The target is methylmalonyl-CoA mutase, a vitamin B12-dependent enzyme, and the sequence used may represent just one of its domains.

Target sequence: MERKRKLRVLVAKPGLDGHDRGARVIARGLRDAGFEVIYTGVHQTPEQIVNAAIQEDVDLVGLSCLSGAHLHLFSEVVRQLRAGGAGDITVIGGGIIPEEDIPRLKKAGIKHVFLPGTPIVEIVDWTLKNVRPDSRSGSPGKKAG

The binder is an antibody Fv, starting from: VH: QVQLVQSGAEVKKPGSSVKVSCKASGGTLYYDYISWVRQAPGQGLEWMGWIYQHRGRTNYAQKFQGRVIITADESSNTAYMELNSLKSEDTAVYYCAKGGTSRRGSGRPSVLDYFDIWGQGTMVTVSS VL: DIVLTQTPLSLPVSLGDQASISCRSSQSLLLYNGNTYLHWYLQKPGQSPKLLIYKASNRFSGVPDRFSGSGSGTDFTLKISRVEAEDLGVYFCSQNYLYTPTTFGAGTKLELK

Computed backbone of the complex, before any changes:
Amino acid sequence: MERKRKLRVLVAKPGLDGHDRGARVIARGLRDAGFEVIYTGVHQTPEQIVNAAIQEDVDLVGLSCLSGAHLHLFSEVVRQLRAGGAGDITVIGGGIIPEEDIPRLKKAGIKHVFLPGTPIVEIVDWTLKNVRPDSRSGSPGKKAG
Amino acid sequence: QVQLVQSGAEVKKPGSSVKVSCKASGGTLYYDYISWVRQAPGQGLEWMGWIYQHRGRTNYAQKFQGRVIITADESSNTAYMELNSLKSEDTAVYYCAKGGTSRRGSGRPSVLDYFDIWGQGTMVTVSS
Amino acid sequence: DIVLTQTPLSLPVSLGDQASISCRSSQSLLLYNGNTYLHWYLQKPGQSPKLLIYKASNRFSGVPDRFSGSGSGTDFTLKISRVEAEDLGVYFCSQNYLYTPTTFGAGTKLELK
Repeated sequence: MERKRKLRVLVAKPGLDGHDRGARVIARGLRDAGFEVIYTGVHQTPEQIVNAAIQEDVDLVGLSCLSGAHLHLFSEVVRQLRAGGAGDITVIGGGIIPEEDIPRLKKAGIKHVFLPGTPIVEIVDWTLKNVRPDSRSGSPGKKAG
Repeated sequence: QVQLVQSGAEVKKPGSSVKVSCKASGGTLYYDYISWVRQAPGQGLEWMGWIYQHRGRTNYAQKFQGRVIITADESSNTAYMELNSLKSEDTAVYYCAKGGTSRRGSGRPSVLDYFDIWGQGTMVTVSS
Repeated sequence: DIVLTQTPLSLPVSLGDQASISCRSSQSLLLYNGNTYLHWYLQKPGQSPKLLIYKASNRFSGVPDRFSGSGSGTDFTLKISRVEAEDLGVYFCSQNYLYTPTTFGAGTKLELK
């Protein structure tokens, strides 16, 4: 029987945000939990993030932003992934995100937003529950049919 | 090593459809991007679209959107390209091609990479 | 779409000659990660294309070392140091930069004088 593949996660900081300490900690924590993690560093354009996500064939893109430009930058990543035929990739957000912006991010297609200080185990548990790595391996309720 | 074997040549009338098969041996297509590329007589190569079964994804070149359907069957390890509403300018050799190997060795090649394995080609002739 | 312009379209040679084929892209094919998404294929008469060079300069497995690729950004060159009979055919450059449609150059026919 073929072994299940590790989930692949891209961690990225779009725009001019140079605050990478938290993103590096999250990337390390996800690696320690057994995910395959790609960290692109800071100052990535939405196009660069999308390029990396498609090129690396990731299951999840985690976007972190402390600069306040998150509404535009996160939404643009989702839009470009969909335009490239990769809308199945789950996109989540993090960083300093005003609670009032979370509904707008979710409407734009950001699946979930993790606030600063969220324990790594919570992010891991959410990812394992909500990210589907194989189109034939849907949730138990989705296989009825 | 994966090998791709395509169905035989076809002669079609304008307005009809053709469905070309691409069967793999030596490995599964499930984790691979499989593209279709055509070549009209005396002309260059033209990408038509791809399928990525693992993710349930397809993508079509705008020129063929609405006329081409790319599918696959995991149990027979076969990809298919169906082209509808055929015209004389659709006369070409149709190739299936497999994307390159993933750089991480996971068996997930990137669609953004080169085509490392090609089928032998299927001549489709559209004439009245 | 990204246009690839190959020159020359026909390249007559004698066996043993050095051959050089150019491909120019309408935009840069360099990604932020340092990879360049330009590839070279050879199509011999009556055969499918076969990969020679990937990502501008990397020889594919089994390709003789007389083949080399070079270039950056928008300008690329394929060189054959000593042409052999088995090298005759049509050479295509190709790009598959990101989610843009894959495109090919028009081809360069390498043929005996």

The site spans a helical stretch from E47 to E56, a second helix around Q80 and G84, and strand residues R8, I38 and Y39. Around these lie loops carrying R5, D57, D59, D88, P133 to R136 and P140 to A144.

Numbering runs sequentially along each chain. Binder residues are marked VH or VL, and unmarked residues belong to the target. Every structure here, and every rise, fall or tie in affinity, is computed rather than measured. Each candidate is compared with the parent sequence, the best design up to that point.

VH R55T+G107A+D113R gives lower predicted affinity than the starting sequence. The mutations remove a positive charge from CDR-H2, and add a methyl group and reverse a charge in CDR-H3. Neither design has a reliable binding pose, so contacts cannot explain the drop.

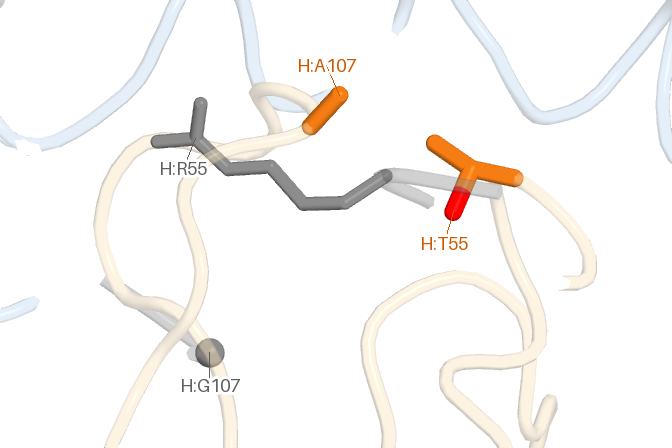
VH R55T and G107A, with the old binder overlaid on the new pose and no target residue near enough to draw; close-ups show old side chains in gray, new ones in orange and target residues in blue. The close-ups each come from a single predicted structure, whose polar contacts are dashed; only those that persist from model to model count as bonds in the text.

With VH S106Y+S110L, predicted affinity is again lower. Bulkier, more hydrophobic side chains replace serines in CDR-H3, but the placement of the Fv remains uncertain.

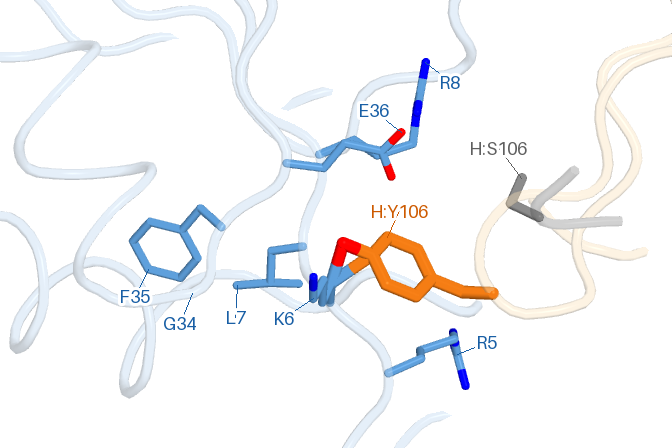
VH S106Y with target residues R5 to R8 and G34 to E36.

VH Y33E+S110R also lowers predicted affinity. It puts an acid in CDR-H1 and a base in CDR-H3, with no trustworthy pose to interpret. The starting sequence stays the parent.

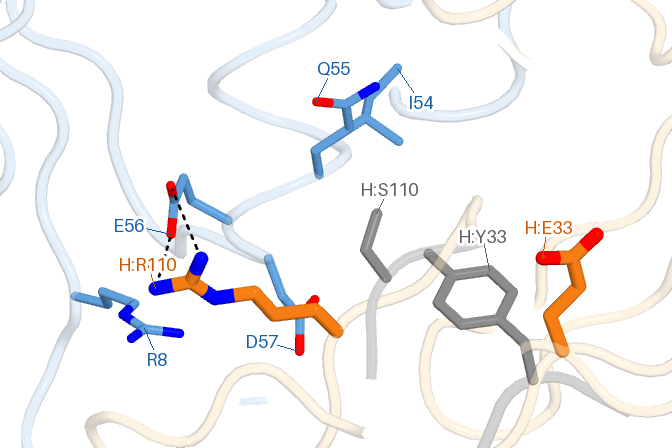
VH S110R and Y33E with target R8 and I54 to D57.

For VH T58I+R108P, predicted affinity is higher, and this becomes the parent sequence. The model now settles on a pose, although VH I58 in CDR-H2 makes no consistent contact and VH P108 in CDR-H3 only grazes R8. Proline may stiffen the loop, and losing arginine may ease repulsion near R8, but the two mutations are not tested separately.

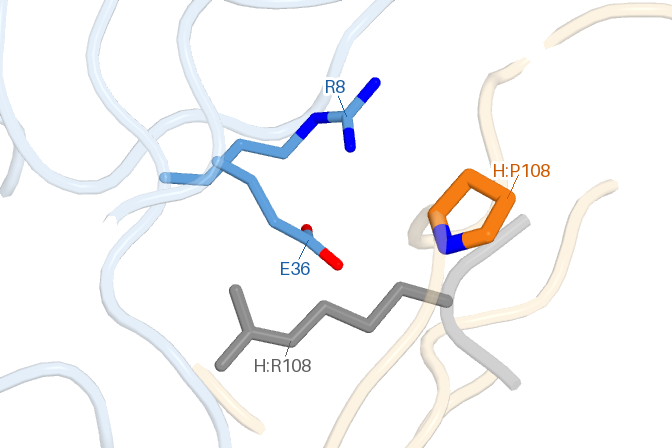
VH R108P with target R8 and E36, the old binder overlaid on the new pose.

VH P108R with VL L31M+Y99N makes predicted affinity much lower, and the pose becomes unreliable. In the parent, VL L31 in CDR-L1 rests against N51, while VL Y99 in CDR-L3 lies across V50, I54 and G84 and hydrogen-bonds to Q80. Asparagine probably covers that patch poorly, but the restored arginine or the methionine could also contribute.

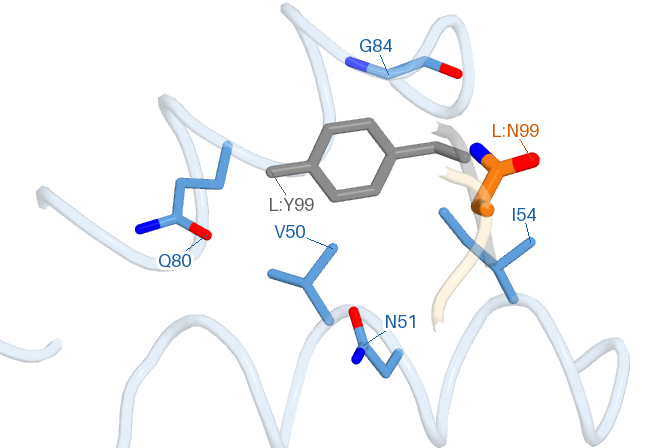
VL Y99N with target V50, N51, I54, Q80 and G84, the variant overlaid on the earlier pose.

VH L112F leaves predicted affinity about the same. The CDR-H3 leucine hydrogen-bonds to Q55 through its backbone, whereas phenylalanine only brushes that residue. Elsewhere, VH I58 meets P140, and VH R104 contacts R8 and forms a salt bridge with D59. These gains may offset the lost bond, and the parent is kept.

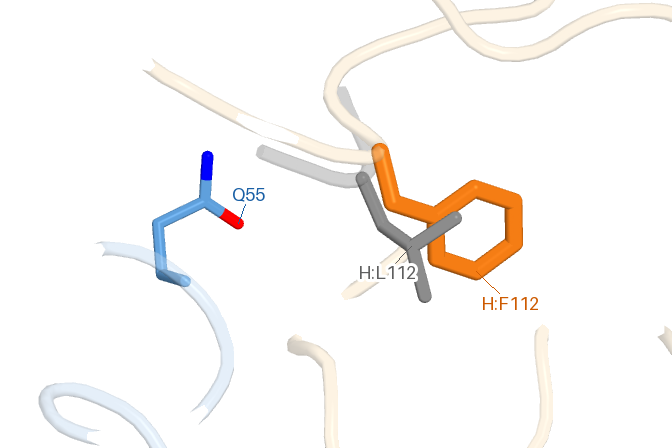
VH L112F with target Q55.

Predicted affinity is higher for VH H54L+S110A with VL L31M, and all three are carried forward. The pose shifts. VH H54 in CDR-H2 had hydrogen bonds to R5 and the backbones of P133 and S135, and lay against D134; leucine keeps only a light touch on D134. VH A110 skims D57, where serine skimmed both Q55 and D57. VL M31 extends the leucine's contact with N51 to A52 and Q55. A flexible methionine may fit this helix better, though its share of the gain is unknown.

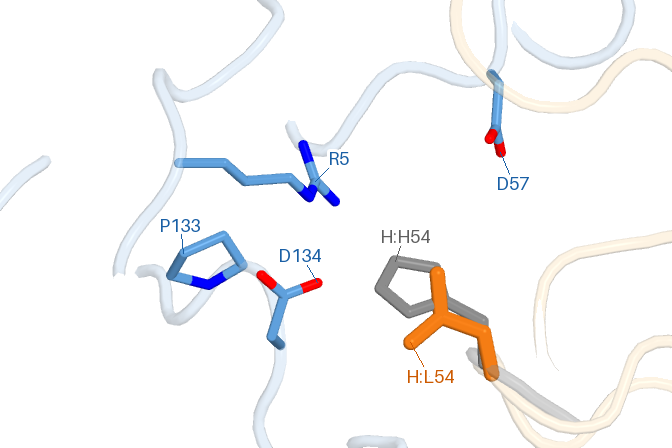
VH H54L with target R5, D57, P133 and D134.

VH L54R+S102R+A110S produces little change in predicted affinity and is not adopted. VH R54 forms salt bridges with D57, D59 and D134 and hydrogen bonds with P133 and S135. In CDR-H3, the previously unengaged VH position 102 now presses a positive charge against R8, while VH S110 grazes Q55 and E56. VH R55 and VL Y97 gain hydrogen bonds, but VH L112 and VL Y37 lose their hold on Q55. Gains and costs appear to cancel.

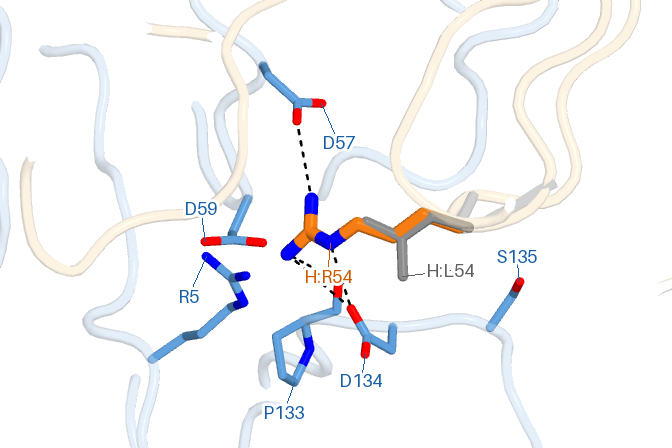
VH L54R with target R5, D57, D59 and P133 to S135.

With VH Y52L+R55E+I58L, all in CDR-H2, predicted affinity is far lower and no dependable pose remains. In the parent, VH Y52 hydrogen-bonds to D57, VH R55 forms salt bridges with D57, D59 and D88, and VH I58 just reaches K142. Leucine lacks the tyrosine hydroxyl, and glutamate would face a cluster of like charges. Both are plausible causes.

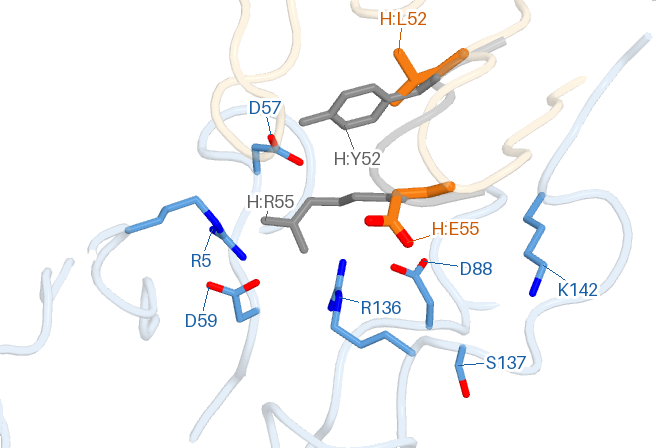
VH R55E and Y52L with target residues including R5, D57, D59 and D88.

VL L98S alone gives higher predicted affinity and joins the parent sequence. Leucine and serine both make only glancing contact with N51, so the benefit is probably indirect. The backbone of VL Y97 gains a hydrogen bond to N51, VL Y99 trades side-chain packing on N51 for Q80, and VH S102 gains a hydrogen bond to D57. The smaller residue may let CDR-L3 settle against the helices.

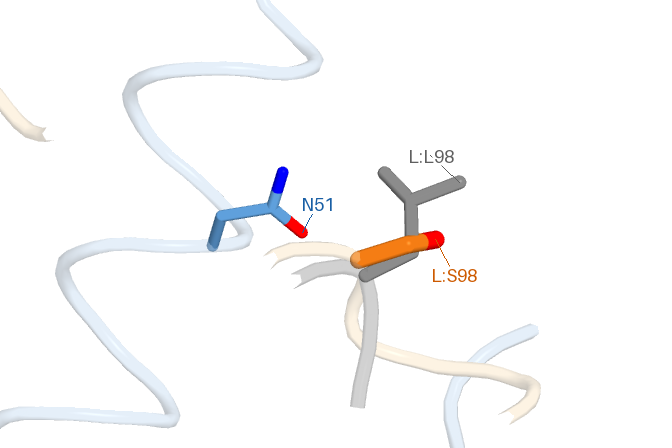
VL L98S with target N51.

Predicted affinity is essentially unchanged by VH S106R with VL Y99L, so the parent stands. VH R106 loses the serine's backbone hydrogen bond to E36 and only brushes R5. VL L99 retains I54 but gives up the tyrosine's contacts with V50, N51, Q80 and G84. VH S102 also lets go of D57, and VH R104 moves away from the like-charged R5. That relief might compensate, but the contacts do not clearly explain the tie.

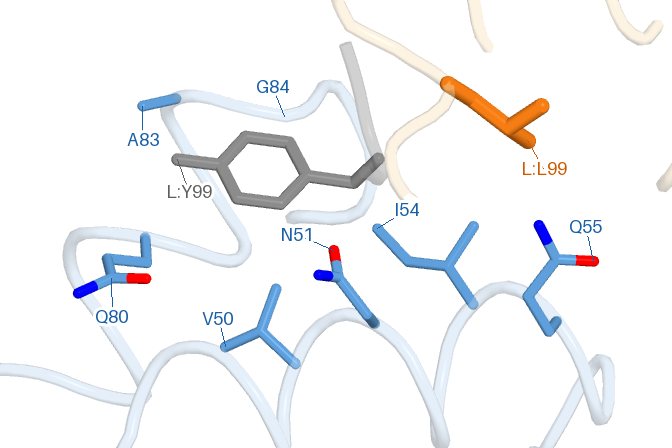
VL Y99L with target residues including V50, N51, I54, Q80 and G84.

VH S102R+G107E yields higher predicted affinity and becomes the parent sequence. VH R102 exchanges the serine's hydrogen bond to D57 for a salt bridge with E56, though it remains near R8. VH E107 lies against R5, where glycine had no steady contact. VH P108 also reaches R5, VH R104 leaves it, and the backbone of VH A110 hydrogen-bonds to D57. CDR-H3 seems better matched to the local charges, although neither mutation can be credited alone.

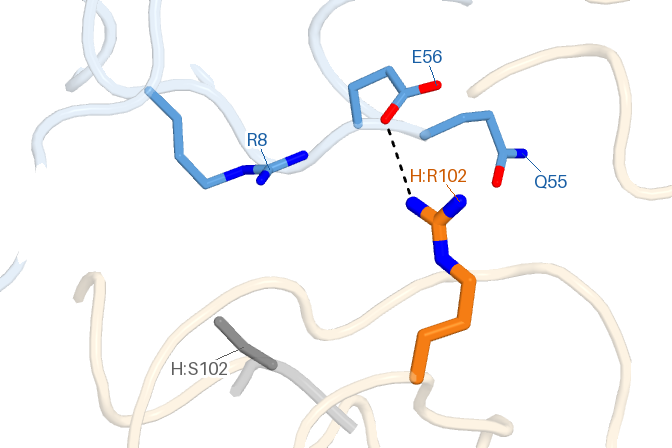
VH S102R with target R8, Q55 and E56, the old binder overlaid on the new pose.

VH L54R on its own leaves predicted affinity roughly level and is not kept. Leucine rests on D134, whereas arginine forms a salt bridge with D57 and hydrogen bonds to the P133 and S135 backbones, but approaches R5. VH Y30 and VH R55 gain hydrogen bonds, while VL N33 loses its bond to E56. Repulsion and the cost of desolvating a charge may absorb the gains.

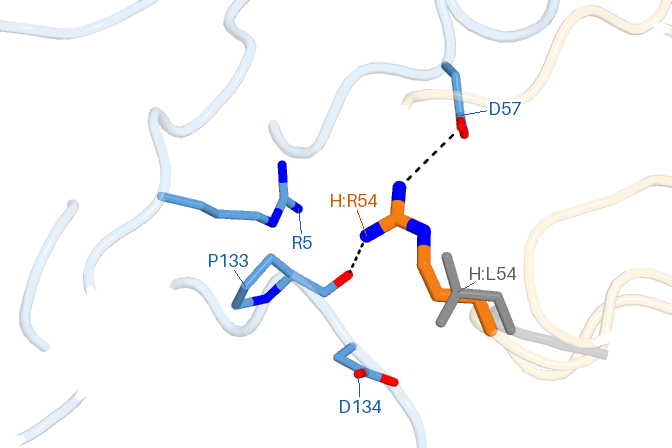
VH L54R with target R5, D57, P133 and D134.

For VH R55Y, predicted affinity is much lower. Tyrosine hydrogen-bonds to R5 and contacts D88 and R132, but cannot replace the arginine's salt bridges with D57, D59 and D88. The pose shifts: VH R57 pairs with D57 but nears R132, VH E107 and P108 leave R5, and VH P109 leaves D57. This single mutation suggests that VH R55 anchors the interface, consistent with the losses in the candidates carrying threonine or glutamate there.

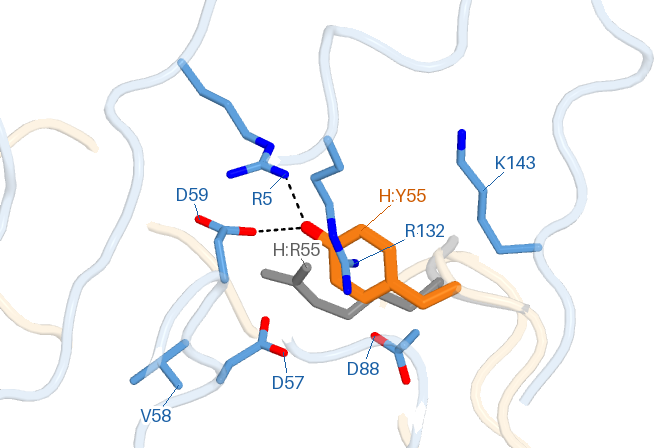
VH R55Y with target residues including R5, D57, D59, D88 and R132.

The best design overall carries VH H54L+T58I+S102R+G107E+R108P+S110A and VL L31M+L98S. Its predicted affinity is far higher than that of the starting sequence, and its interface is modelled with confidence.

Final sequence: VH: QVQLVQSGAEVKKPGSSVKVSCKASGGTLYYDYISWVRQAPGQGLEWMGWIYQLRGRINYAQKFQGRVIITADESSNTAYMELNSLKSEDTAVYYCAKGGTRRRGSEPPAVLDYFDIWGQGTMVTVSS VL: DIVLTQTPLSLPVSLGDQASISCRSSQSLLMYNGNTYLHWYLQKPGQSPKLLIYKASNRFSGVPDRFSGSGSGTDFTLKISRVEAEDLGVYFCSQNYSYTPTTFGAGTKLELK

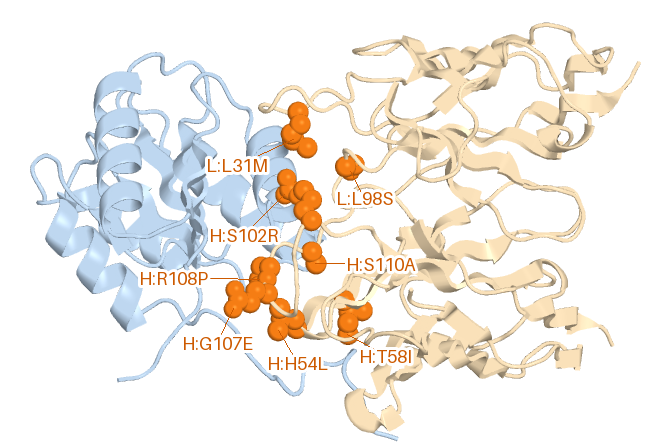
The whole final complex, with the target in pale blue, the binder in pale orange and side chains that differ from the start as orange spheres.

Against this target, the predictions most clearly favor arginine at VH 55, facing D57, D59 and D88. It is supported in the model by VH Y52, whose hydroxyl suits D57, and VH R57, which pairs with D88. In CDR-H3, the favored combination places a base at VH 102 beside E56, an acid at VH 107 and proline at VH 108 beside R5, and a small residue at VH 110.

On the helices, the predictions favor methionine at VL 31 and a small serine at VL 98, with VL Y32 and N33 hydrogen-bonding to E56. Tyrosine at VL 99 covers the patch around I54, though leucine is tolerated in one combination.

They disfavor replacing VH R55 with a neutral or acidic residue, and the combination that restores VH R108 and puts asparagine at VL 99. Extra bulk at VH 112 and extra salt bridges from VH 54 bring no clear predicted gain.